The target was a DsrE family protein from a Xanthomonadales bacterium.

Target sequence: MKYSLIISPLSENSIAVQQCLQFATALFELNHEIVSVFFHGYAVKYAFESSPGWSKLSKKSVKLLACSTIADDYLSKKKKVAEGFQLAGLGQWLESIESSDKMIEFS

Starting minibinder: QISIIDRRFIRMVVKYYRRGLKAVKKGDKKELLKIIKEWYKEAGFDDKASRFEKIVPRLLVKELLELLNQ

Every structure and binding outcome here was computed rather than measured.

## Round 1

Judged against the starting design, Gln1→Asn + Val14→Asn + Phe52→Ser conferred diminished predicted binding. Binder Phe52, in helix 3, had rested against the target's Ile6, Phe38, His40, Trp93 and Glu105, a surface serine is too small to cover. That loss may have mattered, but the variant could not be placed reliably, and the starting design remained the parent sequence.

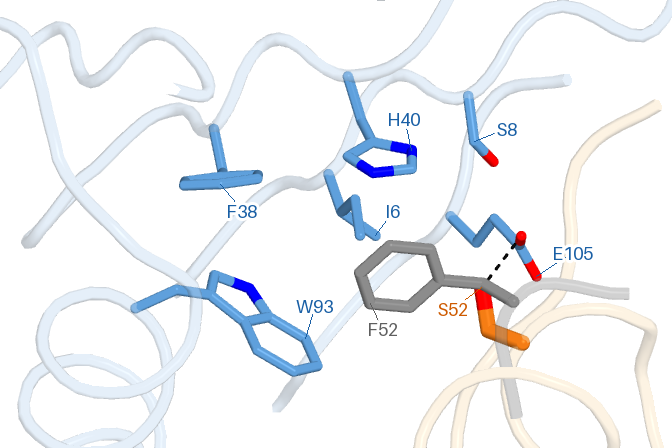
Phe52→Ser near target Ile6, Phe38, His40 and Trp93, with the old side chain gray, the new one orange and target residues blue. These views use one predicted model apiece and draw its polar contacts as dashes; the text counts only contacts that most of the models share.

## Round 2

Ser3→Pro + Val13→Asn + Phe52→Tyr was a predicted loss for binding, with no dependable model of the complex. Binder Ser3, in strand 1, had formed a backbone hydrogen bond with target Glu105, and Val13, in helix 1, had touched target Leu94. Proline lacks the amide hydrogen used in strand pairing, and asparagine suits a leucine neighbour poorly, so either could have contributed.

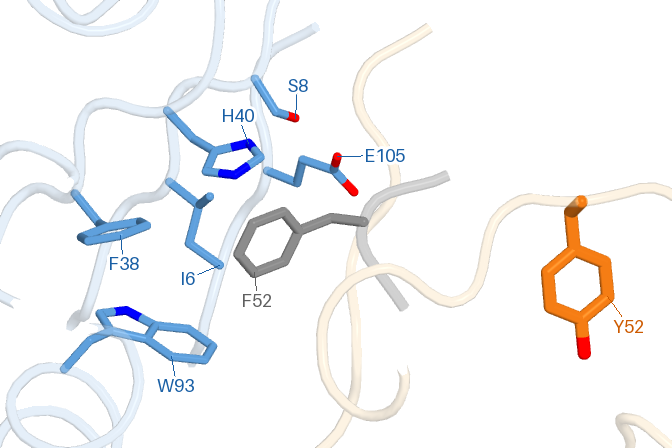
Phe52→Tyr laid onto the earlier pose, near target Ile6, His40 and Trp93.

## Round 3

Predicted affinity for the Arg51→Gln variant stayed about the same. Binder Arg51 had only grazed the target's Ser8, Pro9, Leu10 and Glu105, and glutamine still brushed Leu10. The positive charge apparently added little here, and the parent sequence stood.

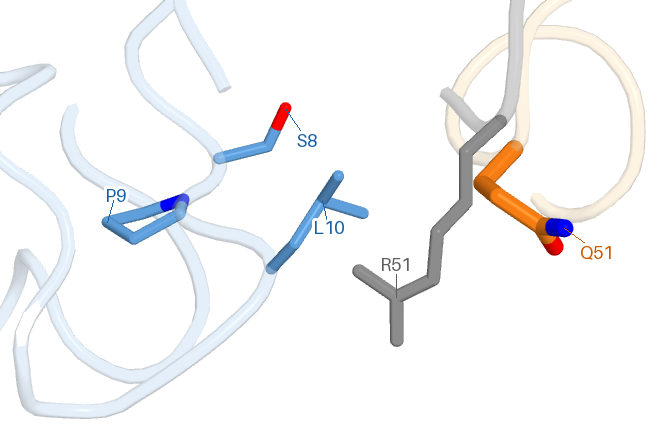
Arg51→Gln beside target Ser8, Pro9 and Leu10.

## Round 4

Ile2→Leu + Arg7→His + Phe52→Tyr appeared to disfavor binding strongly, and the predicted placement was uncertain. Binder Ile2 had leaned on target Phe106, while Arg7 had skimmed target Asp101. Tyr52 had now appeared in two poorer variants, perhaps because its hydroxyl fitted badly, but it was never tested alone.

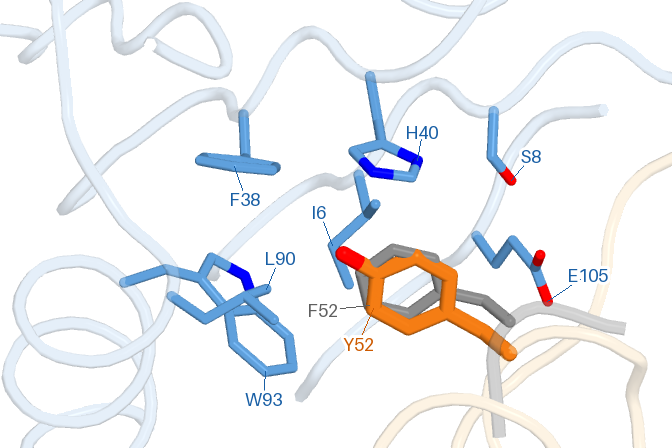
Phe52→Tyr near target Ile6, Phe38, His40 and Trp93.

## Round 5

The modelled grip of the Ile2→Val + Phe52→Thr variant neither tightened nor loosened appreciably. Binder Val2 still met target Phe106. Thr52 gave up the aromatic neighbours but kept target Ile6 and hydrogen-bonded to Glu105, while binder Phe9 reached target Met103. A ring at position 52 therefore seemed dispensable, though the parent sequence was retained.

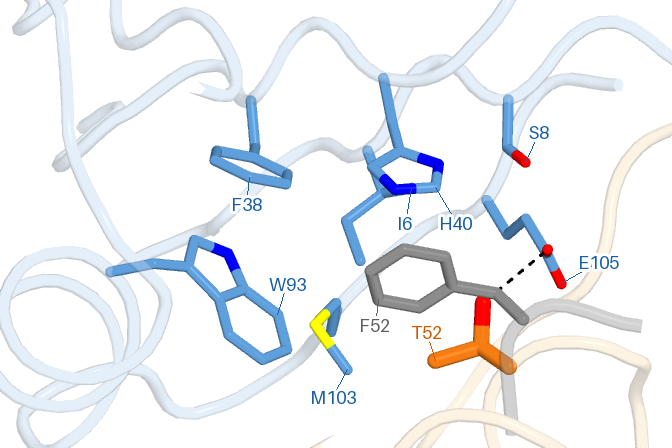
Phe52→Thr near target Ile6, Met103 and Glu105.

## Round 6

In the Phe52→Leu + Glu63→Gln variant, predicted recognition of the target roughly equalled that of the parent sequence, which was kept. Binder Leu52 lay against the target's Ile6, Met103 and Glu105, plausibly an adequate nonpolar substitute. Gln63, also in helix 3, lost only a faint contact with target Gly91.

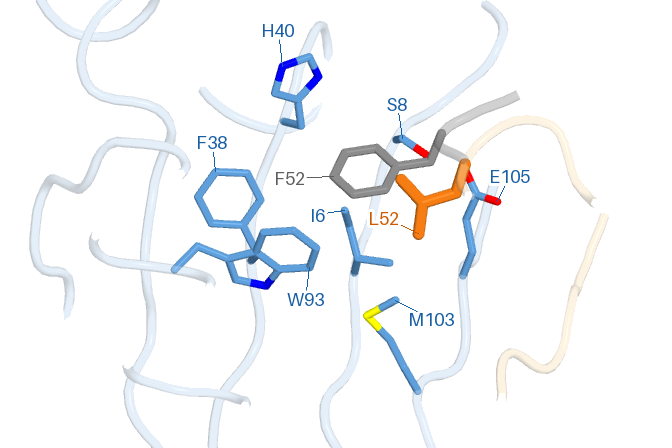
Phe52→Leu near target Ile6, Met103 and Glu105.

## Round 7

Judged against the parent sequence, Ile5→Val + Val56→Asp conferred greatly diminished predicted binding and left no trustworthy pose. Binder Ile5 had paired with target Met103, and Val56, in helix 3, had sat against target Trp93. Burying a charge beside tryptophan is costly, making aspartate the likelier cause.

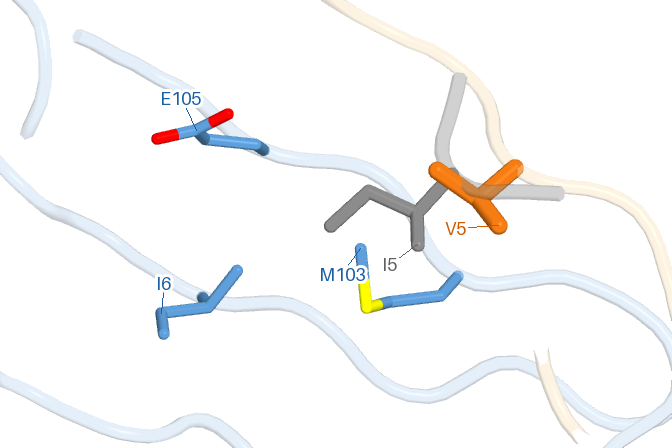
Ile5→Val near target Ile6, Met103 and Glu105.

## Round 8

Ile2→Met + Phe52→His + Glu63→Arg was a loss for predicted binding. Binder Met2 reached beyond target Phe106 to Phe23 and Ile104, and Arg63 met target Leu90. However, His52 held no lasting contact, the binder shifted, and helix 1 lost contacts with the target's Gly91 and Leu94. The new contacts apparently failed to compensate.

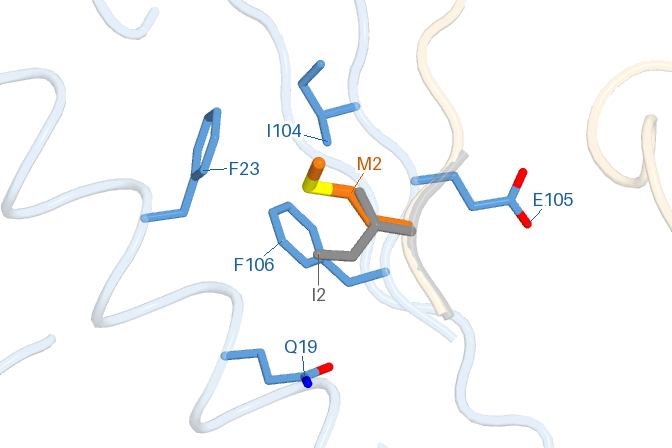
Ile2→Met near target Phe23, Ile104 and Phe106.

## Round 9

Predicted affinity for the Gln1→Tyr + Ile2→Leu + Ser50→Ala variant went down, and its position on the target was unresolved. Binder residues 1 and 2 had engaged the target's Ser107 and Phe106. Binder Ser50, in a loop, had hydrogen-bonded to target Glu105, which alanine's side chain cannot do. These effects could not be separated.

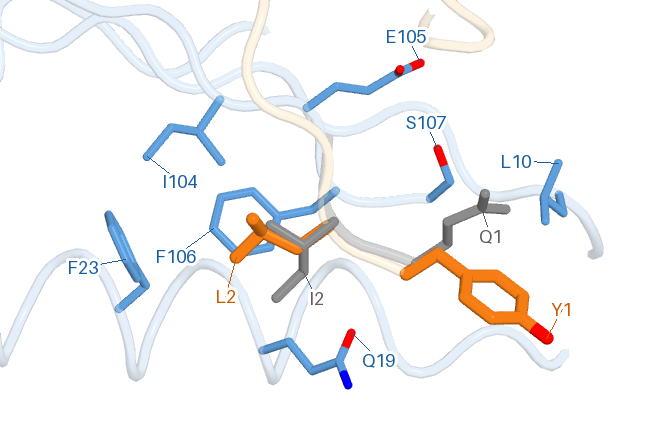
Gln1→Tyr + Ile2→Leu near target Leu10, Phe106 and Ser107.

## Round 10

Phe52→Glu + Val56→Phe appeared roughly binding-neutral in the prediction and was not kept. Binder Glu52 made no persistent contact, but Phe56 met target Met103 and hydrogen-bonded through its backbone to Glu105. Binder Ile55 and Leu59 reached the target's Leu10 and His40, respectively, suggesting that helix 3 had resettled and offset the loss.

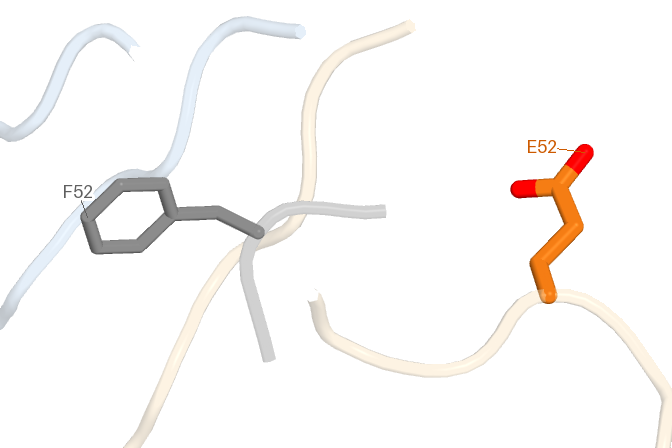
Phe52→Glu with the old binder laid onto the new pose and no target residue close enough to draw.

## Round 11

The predicted grip of the Ser3→Asn + Ile55→Lys variant tightened, and it became the parent sequence. Binder Asn3 kept the backbone pairing with target Glu105 and added a hydrogen bond to that residue, while Arg7 bonded to the backbone of target Ser100. Lys55, like the isoleucine before it, had no stable contact. The extra hydrogen bonds may have helped, but neither mutation was isolated.

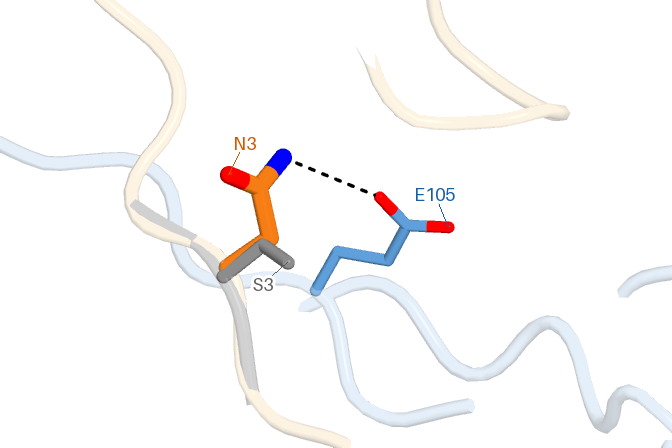
Ser3→Asn beside target Glu105.

## Round 12

In the Glu63→Leu variant, predicted recognition was far poorer than in the parent sequence. Binder Glu63 had only skirted the target's Leu90 and Gly91, and leucine found no steady partner. Such small contact changes did not explain so large a drop, and the glutamate stayed.

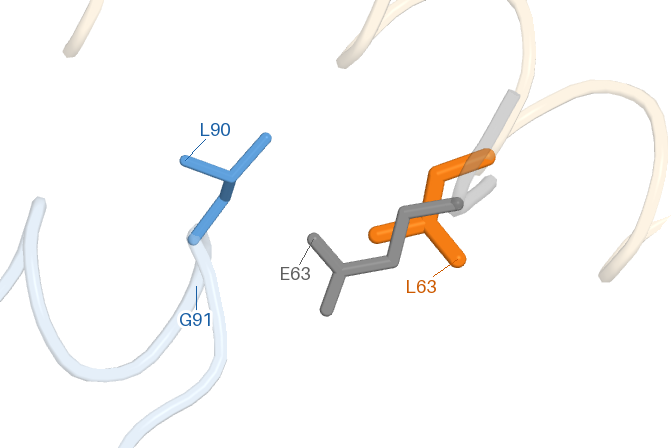
Glu63→Leu near target Leu90 and Gly91.

## Round 13

Judged against the parent sequence, Phe52→Leu + Leu59→Asp + Glu63→Lys conferred sharply diminished predicted binding, with no reliable docking. Binder Leu59 had covered target Leu90, where a carboxylate would be poorly solvated. Since Leu52 had been tolerated in round 6, suspicion fell on Asp59, Lys63 or both.

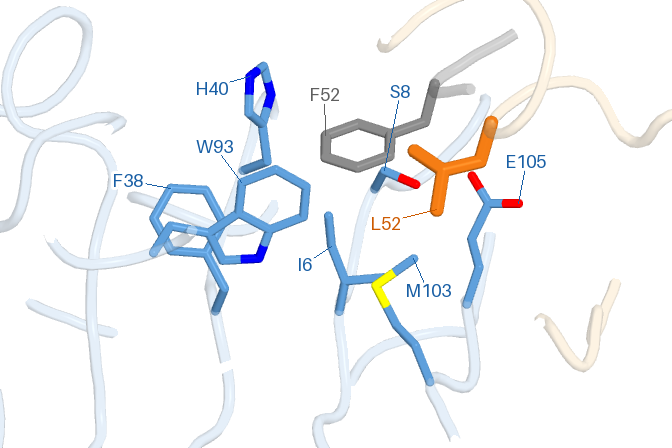
Phe52→Leu near target Ile6, Trp93 and Met103.

## Round 14

Val56→Leu was a predicted gain for binding and was carried forward. Valine had touched only target Trp93, whereas the longer leucine also reached Leu90, and binder Leu60 regained contact with target Leu94. Binder Arg51 also hydrogen-bonded to the backbone of target Leu10. The gain belonged to this single mutation, probably through fuller coverage of the target's hydrophobic helix face.

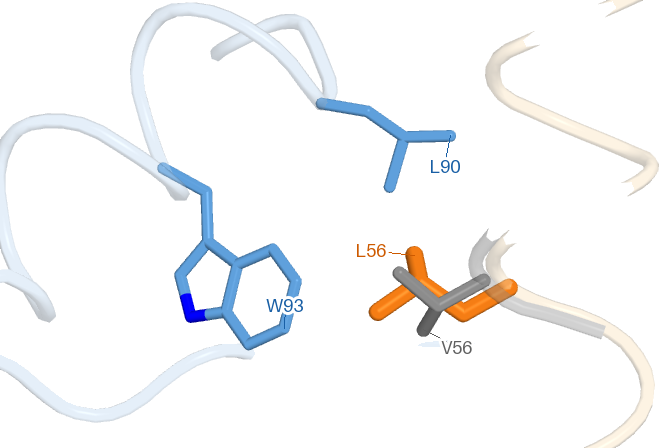
Val56→Leu beside target Leu90 and Trp93.

## Round 15

Predicted affinity for the Asn3→Ala + Ser50→Thr + Glu63→Asp variant fell, so the parent sequence stood. Binder Ala3 preserved the strand pairing, but positions 3 and 50 both lost side-chain hydrogen bonds to target Glu105. Asp63 remained marginal, near target Leu90. The lost bonds were a tentative explanation at best, since Ser50's had also vanished in neutral variants.

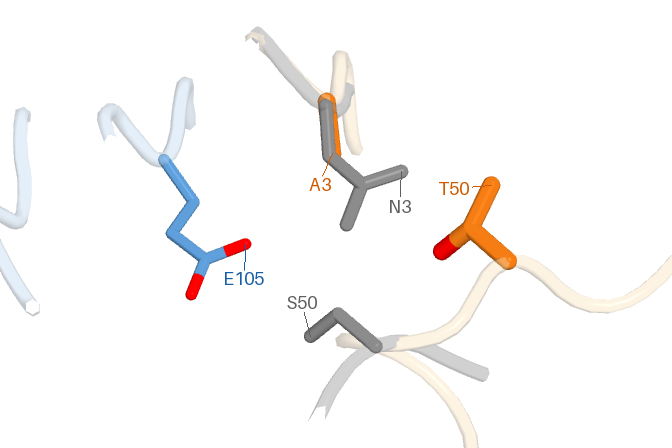
Asn3→Ala + Ser50→Thr beside target Glu105.

## Round 16

Gln1→Asn + Asn3→Gly + Ile5→Val appeared to favor binding in the prediction, and all three mutations were kept. Binder residues 1, 3 and 5 retained their backbone bonds to the target's Ser107, Glu105 and Met103. Binder Arg7 extended the pairing to target Asp101, and Ile4 met target Ile104.

Smaller side chains may have let the strands settle together. Positions 3 and 50 again lost their side-chain bonds to target Glu105, so those were evidently not essential. Val5's presence here also strengthened the case against Asp56 in round 7.

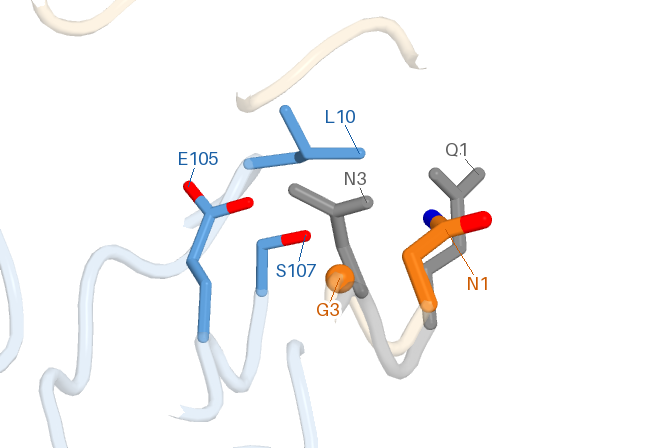
Gln1→Asn + Asn3→Gly near target Leu10, Glu105 and Ser107.

## Round 17

The computed grip of the Ile2→Val + Lys55→Arg + Leu60→Tyr variant barely changed, leaving the parent sequence in place. Binder Lys55 had by now acquired a salt bridge to target Glu105 and a hydrogen bond to Ser8, and arginine kept only the bridge. Tyr60 retained the target's Leu90 and Leu94, adding Trp93 and a hydrogen bond to the Leu90 backbone. Val2 still touched target Phe106. Gains and losses may have cancelled.

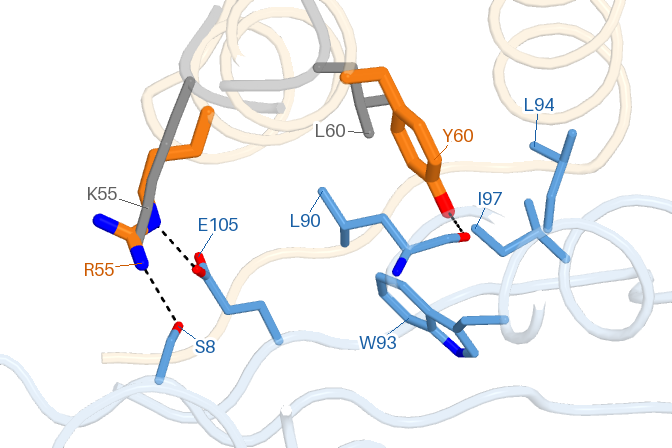
Leu60→Tyr + Lys55→Arg near target Ser8, Leu90, Trp93, Leu94 and Glu105.

## Round 18

In the Val13→Ile + Tyr40→Arg + Pro57→Phe variant, predicted recognition improved over the parent sequence, and all three mutations were adopted. The larger binder Ile13 turned a glancing touch on target Leu94 into real packing, while Leu56 reached target Met103 and Leu59 met Leu90. Binder positions 40 and 57 had no sustained target contact before or after. Replacing proline may have steadied helix 3, but no mutation could be credited individually.

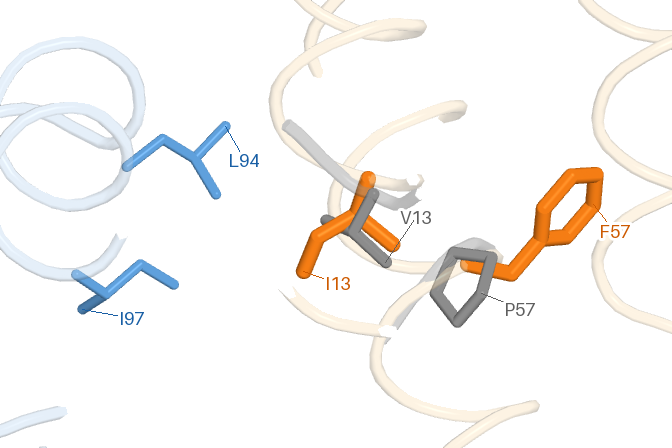
Val13→Ile + Pro57→Phe with target Leu94 and Ile97.

## The final design

The round 18 variant was the best overall, with a confidently modelled interface and far better predicted binding than the start. It carried Gln1→Asn + Ser3→Gly + Ile5→Val + Val13→Ile + Tyr40→Arg + Ile55→Lys + Val56→Leu + Pro57→Phe.

Final sequence: NIGIVDRRFIRMIVKYYRRGLKAVKKGDKKELLKIIKEWRKEAGFDDKASRFEKKLFRLLVKELLELLNQ

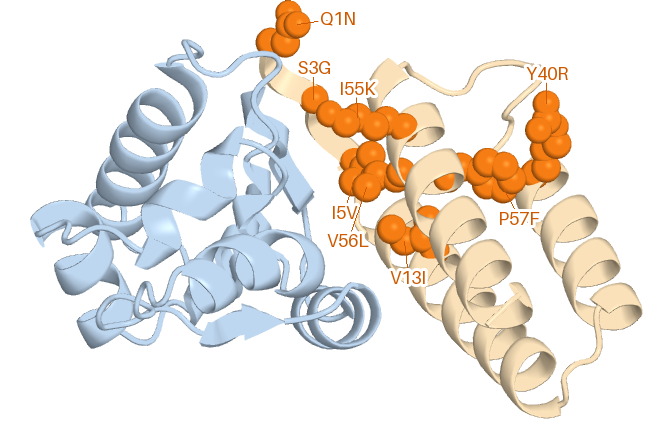
The final complex, with the target pale blue, the binder pale orange and side chains that differ from the start shown as orange spheres.

The predictions favored backbone pairing between binder residues 1, 3, 5 and 7 and the target's Asp101–Ser107 stretch. Compact side chains suited positions 1, 3 and 5, with isoleucine or valine at position 2 against target Phe106.

They also favored hydrophobic cover for the target's Leu90, Leu94, Ile97 and Met103, supplied by binder Ile10, Ile13, Val14, Tyr17, Leu56, Leu59 and Leu60. Leucine at 56 had the clearest support, while position 52 tolerated several replacements for phenylalanine. Around this core, binder Arg7 formed a salt bridge with target Asp101, Arg18 with Glu95 and Glu98, and Arg51 and Lys55 with Glu105, although Arg51 had been replaceable early on.

The predictions argued against leucine in place of binder Glu63. Less conclusively, because these mutations came with others, they disfavored proline within the pairing strand, tyrosine at 52, and aspartate at 56 or 59 against the target's hydrophobic face.